# Minibinder design against an ACT domain-containing protein

The target is an ACT domain-containing protein from Spirosomataceae.

Target sequence: MYEQPQPDLPTLPSWQTVFQITGFDRLNFVGDVTNAIPQDEHCRILNLSFEADGVRAFGHLTVQTNDQQHFLLITRRLQSVKGLVSITQIN

Starting binder: QKEKKIRILQYQLLILIFQILANIRKYYSINIEELMKQPMSKKEMKKILKKLKKKYKQKDYIKSIKSIMKKIKNA

Predicted structure:
Amino acid sequence: MYEQPQPDLPTLPSWQTVFQITGFDRLNFVGDVTNAIPQDEHCRILNLSFEADGVRAFGHLTVQTNDQQHFLLITRRLQSVKGLVSITQIN
Amino acid sequence: QKEKKIRILQYQLLILIFQILANIRKYYSINIEELMKQPMSKKEMKKILKKLKKKYKQKDYIKSIKSIMKKIKNA
Repeated sequence: MYEQPQPDLPTLPSWQTVFQITGFDRLNFVGDVTNAIPQDEHCRILNLSFEADGVRAFGHLTVQTNDQQHFLLITRRLQSVKGLVSITQIN
Repeated sequence: QKEKKIRILQYQLLILIFQILANIRKYYSINIEELMKQPMSKKEMKKILKKLKKKYKQKDYIKSIKSIMKKIKNA
């Protein structure tokens, strides 16, 4: 694994990350998950898929970020969502 | 630019629709990237927001709907 030289961060390719999410089925769980993603020019949601069976909620969230710092921020914010059981990057 | 603001508002509307539907259905999936390839006009977005406001009376939904409607009027 190689680190990229600075200061060419603006030329780095954008990253797509697929998170697999499991949590407890509760009102606004998906809302809290989607609100964990900042709505700015650095982050956007590309795809959302969620299912719930009355006990558990689980699904996939695809996000696009333009740097690793926003990826780490998103991961930490998602981990703080109440009712979250697991979050896994699957790509 | 004016078109970029409209595109941002379309994105926010799609997220709001997903959040509302995810609270009332066992399963919902949305491909936001694909839907954004078909631009929506201000008129179309206002029409959808009015329908959502009439159908879903929860205070949090109404607040979000009104916020997007106001931003569309000012764009």

All structures and binding outcomes here are computed predictions, with no experiment behind them.

## The first helix and the paired strand

Round 1 swaps binder Ala22 to Met, Tyr28 to Ala and Ser29 to Thr, and predicted binding improves. On the first helix, Ala22 touches only target Val30, whereas the longer Met also reaches Phe50 and Glu51. On the binder's strand, Ala28 keeps the backbone hydrogen bond with target Phe50, and Thr29 bonds to target Ser49 instead of the Leu48 backbone. Binder Lys26 gains a salt bridge to target Asp25, while binder Asn23 loses some contact. Fuller hydrophobic packing may help, but no swap is tested alone. All three enter the running best.

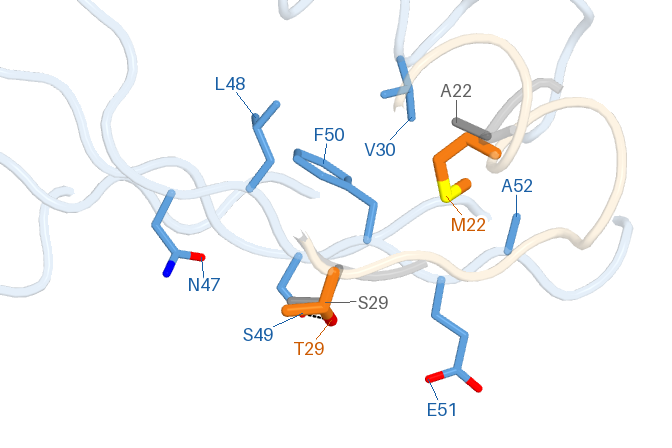
Ser29 to Thr and Ala22 to Met near target Val30, Ser49 and Phe50, with old side chains gray, new ones orange and target residues blue. Only one of the repeated predictions is pictured each time, with dashes for its possible hydrogen bonds; the text goes by what most predictions agree on, which may be fewer bonds.

In round 2, with Gln12 to Arg, Gln19 to Ile and Met22 to Val, modelled binding holds. Arg12 rests against target Gln39 without the earlier hydrogen bond. Ile19 stays on target Gly31 but cannot bond to Thr34 and Asn35, and the shorter Val22 reaches only target Phe50. New packing elsewhere, such as binder Ile15 on target Thr34, may offset these losses. The running best is unchanged.

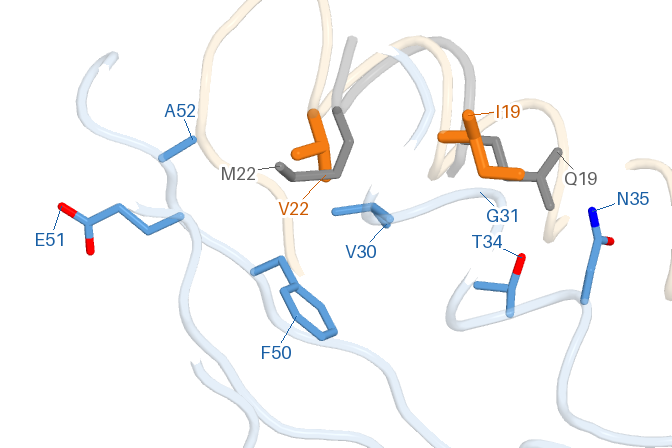
Gln19 to Ile and Met22 to Val near target Gly31, Thr34, Asn35 and Phe50.

Round 3 pairs Gln12 to Arg with Ala28 to Thr, and predicted affinity goes down. Binder position 12 still hydrogen-bonds to target Gln39, and position 28 still pairs with the backbone of target Phe50. The contacts do not explain the decline, and neither swap is kept.

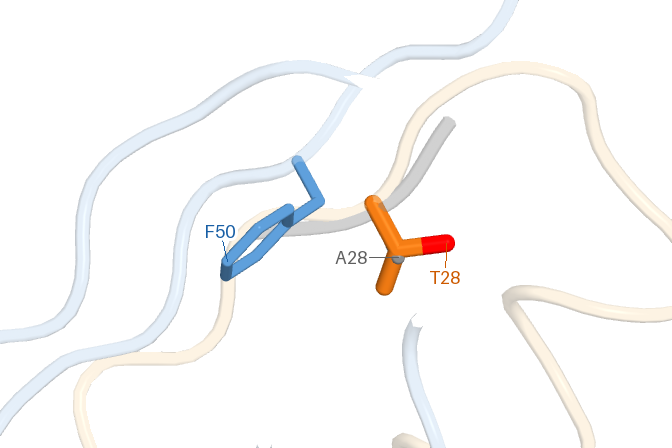
Ala28 to Thr beside target Phe50.

The round 4 variant, Phe18 to Leu with Lys26 to Arg, is expected to bind less strongly. Binder Phe18 spans target Val30, Thr34, Leu48 and Phe50, but Leu reaches only Leu48. In the loop after the helix, Arg26 preserves the salt bridge to target Asp25 and the backbone bond to Ala52, though it no longer packs against Ala52. Losing the broad aromatic ring is a plausible cause, but the swaps are not separated. Both are dropped.

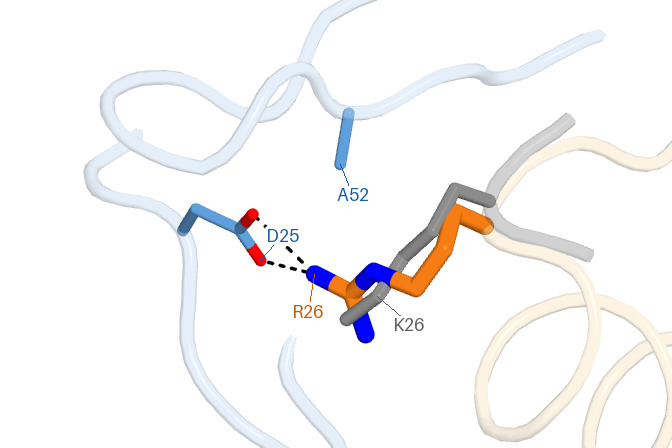
Lys26 to Arg near target Asp25 and Ala52.

In round 5, Phe18 to Asn, Ala28 to Gly and Asn31 to Ala together are predicted to be very harmful. The binder cannot be placed reliably, so only the old contacts offer clues. Asn18 would put a small polar group on a largely hydrophobic patch, and flexible Gly28 could loosen the strand where it pairs with target Phe50. Binder Asn31 only grazes target Leu46 and Asn47 to begin with.

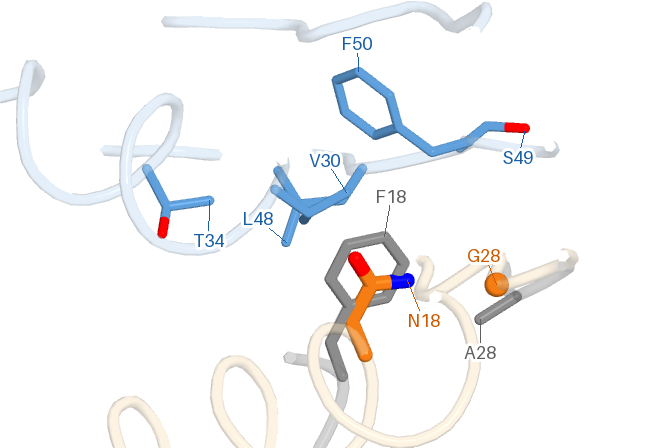
Phe18 to Asn and Ala28 to Gly with target Val30, Leu48 and Phe50.

After round 6 swaps Phe18 to Leu, Met22 to Lys and Ile30 to Ser, computed binding deteriorates sharply. No dependable bound arrangement emerges. In the running best, these binder side chains together cover target Val30, Leu48 and Phe50. Shrinking one, charging another and making the third small and polar probably strips away much of that hydrophobic cover.

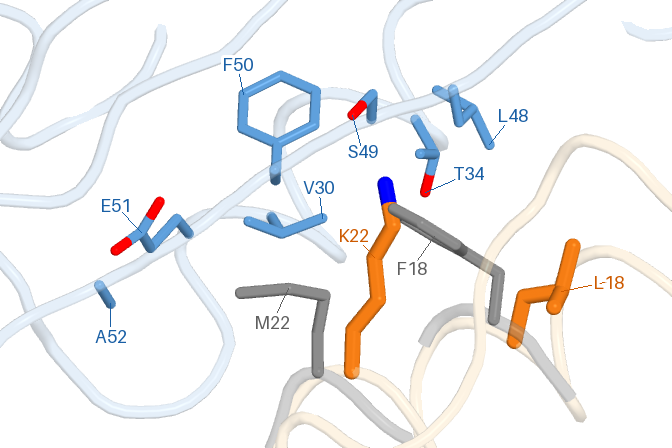
Met22 to Lys and Phe18 to Leu, laid onto the earlier design's pose, near target Val30, Leu48 and Phe50.

With Tyr11 to Trp, Gln19 to Asp and Met22 to Arg in round 7, predicted binding worsens greatly. The binder's position becomes uncertain. Binder Tyr11 normally lies against target Arg44 and Ile45 and hydrogen-bonds to the Ile45 backbone, a fit the bulkier Trp may not reproduce. The other swaps introduce charges where neutral side chains meet the target helix around Val30 and Gly31, which could also be costly.

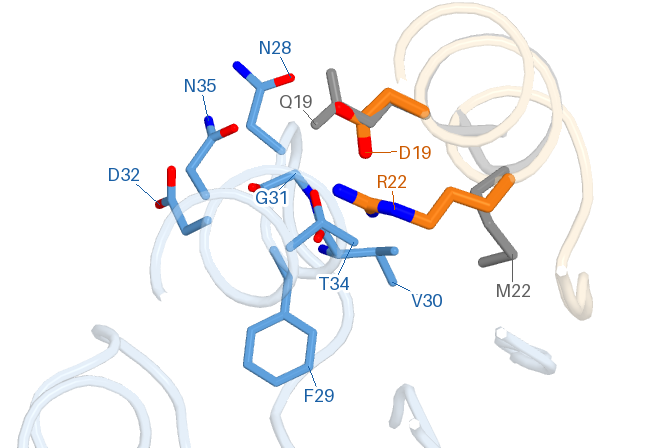
Met22 to Arg and Gln19 to Asp, laid onto the earlier design's pose, near target Val30, Gly31, Thr34 and Asn35.

## The strand and its flanking contacts

Round 8 combines Tyr11 to Leu, Tyr27 to Ala, Glu33 to Pro and Gln58 to Phe, and modelled affinity falls steeply. Leu11 only brushes target Gln39 and Arg44 and has no hydroxyl for the bond to Ile45. At the start of the second helix, Pro33 still touches target Leu46 but loses its backbone bond, as expected of a residue with no amide hydrogen. Ala27 retains contact with target Glu51, and binder position 58 makes no lasting contact either way. The changes at 11 and 33 are the likeliest causes.

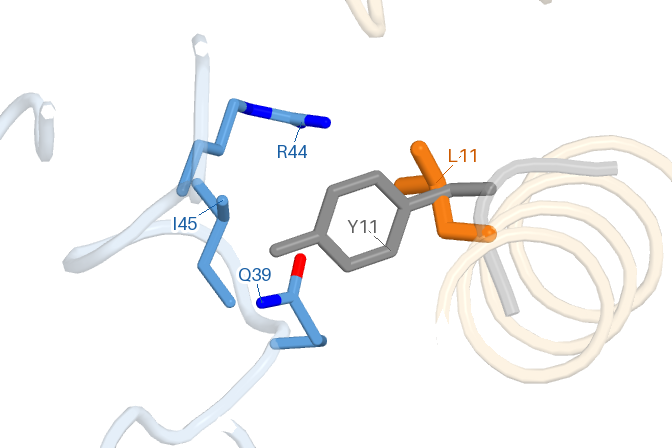
Tyr11 to Leu near target Gln39, Arg44 and Ile45.

The round 9 variant, carrying Tyr11 to Phe, Lys26 to Met and Tyr27 to Gln, is expected to bind far less strongly. Its placement is too uncertain to assign contacts. Phe11 lacks the hydroxyl that can bond to target Ile45, and neutral Met26 cannot form a salt bridge with target Asp25. Gln27 replaces a ring that lies against target Glu51. Any of these could contribute, and the round 1 design remains the running best.

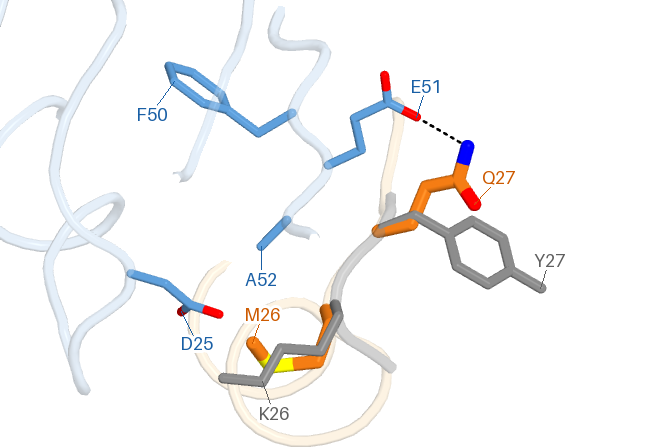
Lys26 to Met and Tyr27 to Gln with target Asp25, Glu51 and Ala52.

In round 10, Tyr27 to Lys and Thr29 to Asn are predicted to be beneficial. Both strand positions keep their packing partners, target Glu51 and Ser49 respectively. The hydrogen bond to Ser49 disappears, as does the one between binder Asn23 and target Asn28, so the contacts alone do not explain the gain. A positive Lys beside the acidic Glu51 may help, although no salt bridge is modelled. Both swaps join the running best.

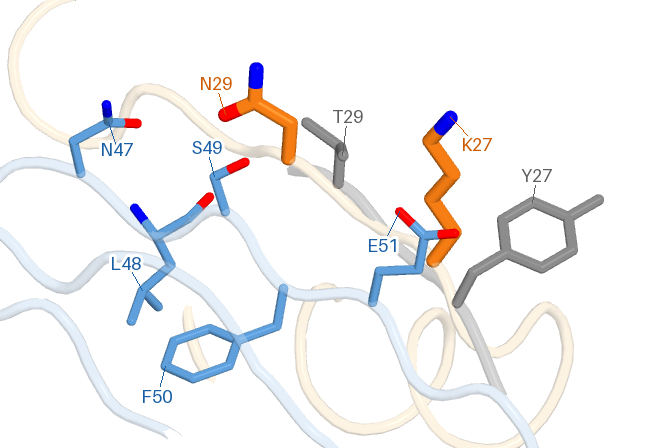
Thr29 to Asn and Tyr27 to Lys beside target Ser49 and Glu51.

After round 11 swaps Arg7 to Met, Phe18 to Leu and Lys26 to Ala, predicted binding deteriorates severely. No trustworthy complex results. Binder Arg7 has no persistent target partner, so suspicion falls on the other two positions. Leu18 offers less surface to the target's hydrophobic patch, and Ala26 has neither the length nor the charge to pair with target Asp25.

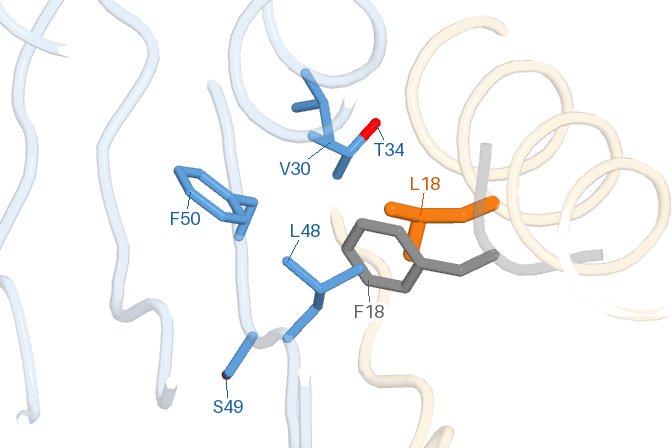
Phe18 to Leu with target Val30, Thr34, Leu48 and Phe50.

With Lys26 to Gly and Ser64 to Arg in round 12, computed binding worsens greatly. Gly26 keeps the backbone bond to target Ala52 but gives up the packing there and the salt bridge to Asp25. It may also make the loop too mobile. Position 64, in the binder's fourth helix, has no stable contact before or after. Elsewhere, binder Tyr61 gains a bond to target Asn28, while binder Gln19 loses its bond to target Asn35. Neither swap is kept.

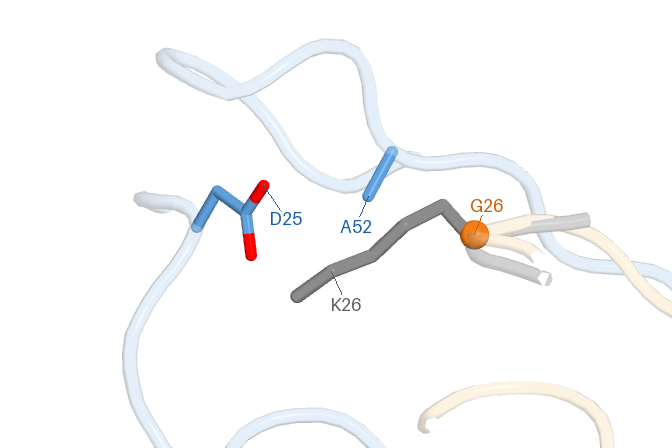
Lys26 to Gly near target Asp25 and Ala52.

Round 13 swaps Asn31 to Leu and Ile32 to Phe, and predicted affinity drops sharply. Leu31 settles against target Asn47, and Phe32 extends its packing from target Ile45 to Leu46 and Leu48 with its backbone bond intact. However, binder Ile30 stops packing against target Leu48, and binder Gln12 against target Gln39. The larger ring may displace its neighbour, so extra local contact need not mean a better fit.

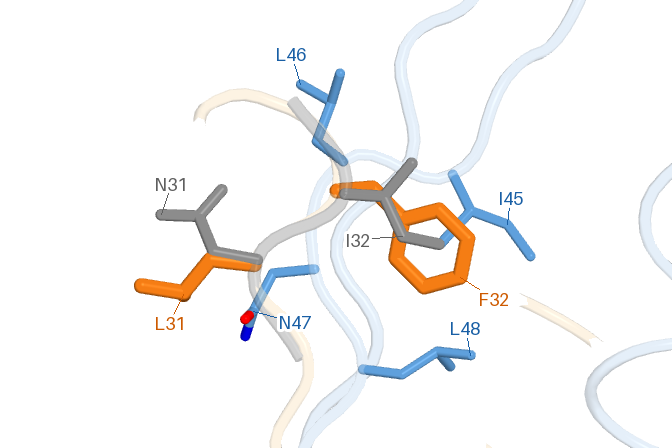
Ile32 to Phe and Asn31 to Leu along target Ile45, Leu46, Asn47 and Leu48.

The round 14 variant, with Ala28 to Glu, Ile30 to Leu and Glu33 to Lys, is expected to bind about as strongly as the running best. The backbone bonds to target Phe50, Leu48 and Leu46 all survive, which may explain why even a charge reversal is tolerated. Leu30 loses the packing against target Leu48 and binder Lys26 its salt bridge, perhaps offset by binder Asn23 gaining contacts with target Leu27 and Asn28. The round 10 design stays in place.

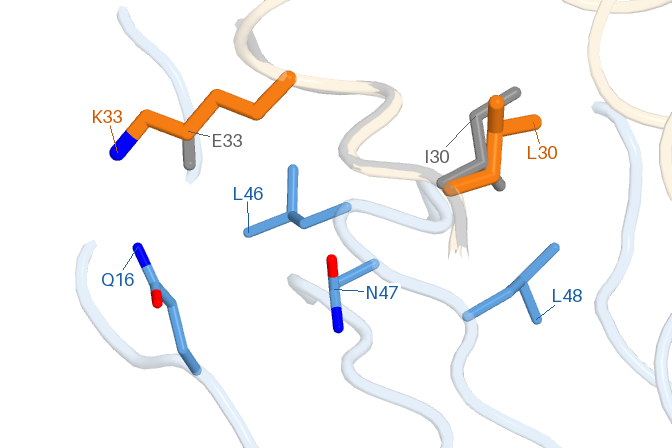
Ile30 to Leu and Glu33 to Lys near target Gln16, Leu46 and Leu48.

## Along the face of the first helix

In round 15, Lys4 to Glu, Ile8 to Glu, Gln58 to Asp and Ser64 to Arg are together predicted to be beneficial. Ile8 has no regular partner, but Glu8 forms a salt bridge with target Arg44. The other new side chains make no sustained target contact. Binder Asn23 and Tyr61 gain hydrogen bonds to target Asn28, while binder Gln12 lets go of target Gln39. The new charge pair is an appealing explanation, though it is not isolated. All four swaps enter the running best.

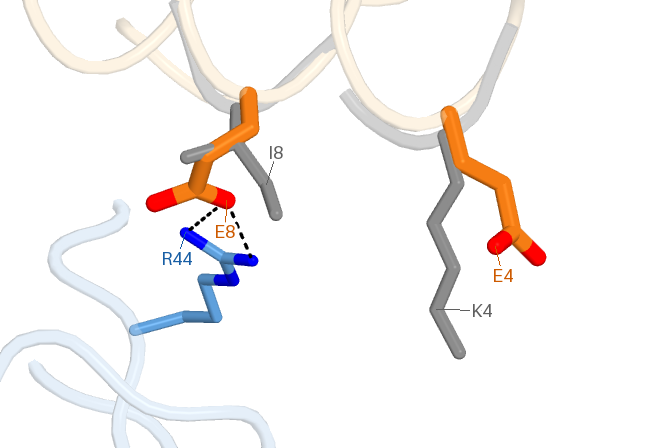
Ile8 to Glu and Lys4 to Glu with target Arg44.

After round 16 swaps Phe18 to Tyr and Gln19 to His, modelled binding deteriorates. Tyr18 still touches target Val30 and Leu48, but hydrogen-bonds to the Phe50 backbone instead of packing against that residue. His19 keeps the bond to target Thr34 and loses the one to Asn35. Binder Ile15, Asn23 and Lys26 also lose interactions, suggesting a disturbed fit along the helix and loop. Both swaps are dropped.

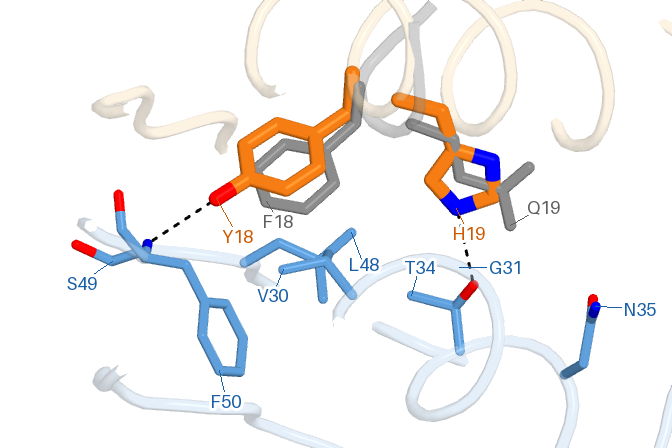
Phe18 to Tyr and Gln19 to His near target Val30, Thr34, Asn35 and Phe50.

With Phe18 to Ile and Gln19 to Ser in round 17, predicted binding worsens greatly. Ile18 retains target Leu48 but misses Val30 and Phe50. Ser19 merely skims target Gly31 and Thr34, without Gln's hydrogen bonds, and binder Ile30 loses its packing against target Leu48. Both replacements appear too short to span the gap, and neither is kept.

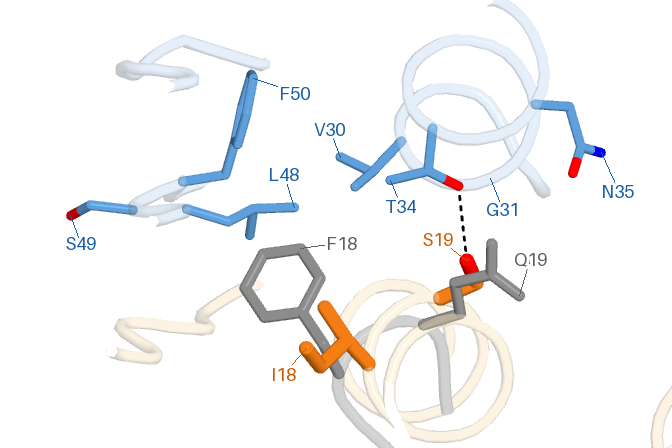
Phe18 to Ile and Gln19 to Ser near target Val30, Thr34, Leu48 and Phe50.

## The whole interface

The overall best is the round 15 design, which has a confidently modelled interface and is predicted to bind far better than the start. Its net swaps are Lys4 to Glu, Ile8 to Glu, Ala22 to Met, Tyr27 to Lys, Tyr28 to Ala, Ser29 to Asn, Gln58 to Asp and Ser64 to Arg.

Final binder: QKEEKIRELQYQLLILIFQILMNIRKKANINIEELMKQPMSKKEMKKILKKLKKKYKDKDYIKRIKSIMKKIKNA

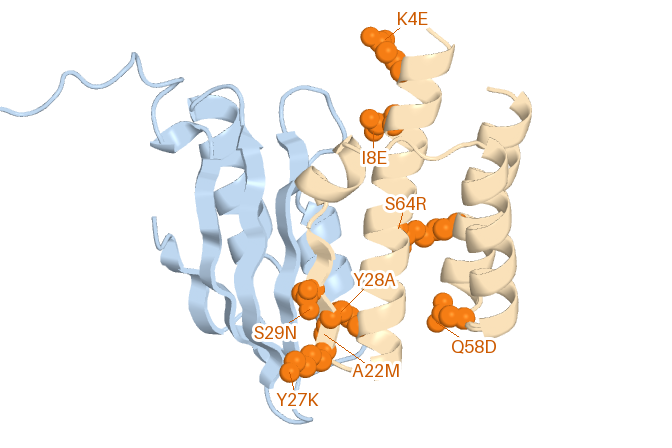
The final complex, with the target pale blue, the binder pale orange and side chains that differ from the start as orange spheres.

The predictions favor hydrophobic cover over target Val30, Leu48 and Phe50, supplied by binder Phe18, Met22 and Ile30. Beside it, they favor backbone pairing from binder positions 26, 28, 30, 32 and 33 to the target strand between Leu46 and Ala52. Side chains at 28 and 33 have some freedom, though intact pairing alone does not preserve predicted affinity.

Around this core, the favored binder has Tyr11 bonding to target Ile45, Lys26 pairing with target Asp25, Glu8 pairing with target Arg44, and Lys27 beside target Glu51. Binder Gln19 suits target Thr34 and Asn35, although Ile is tolerated there in one combination.

Because swaps come in groups, the cautions are inferences. Every variant replacing binder Tyr11, Phe18 or Lys26 is predicted to be weaker. The predictions also disfavor combinations with a positive charge at 22, Asp or Ser at 19, Gly at 28, Ser at 30, a bulky ring at 32 or Pro at 33.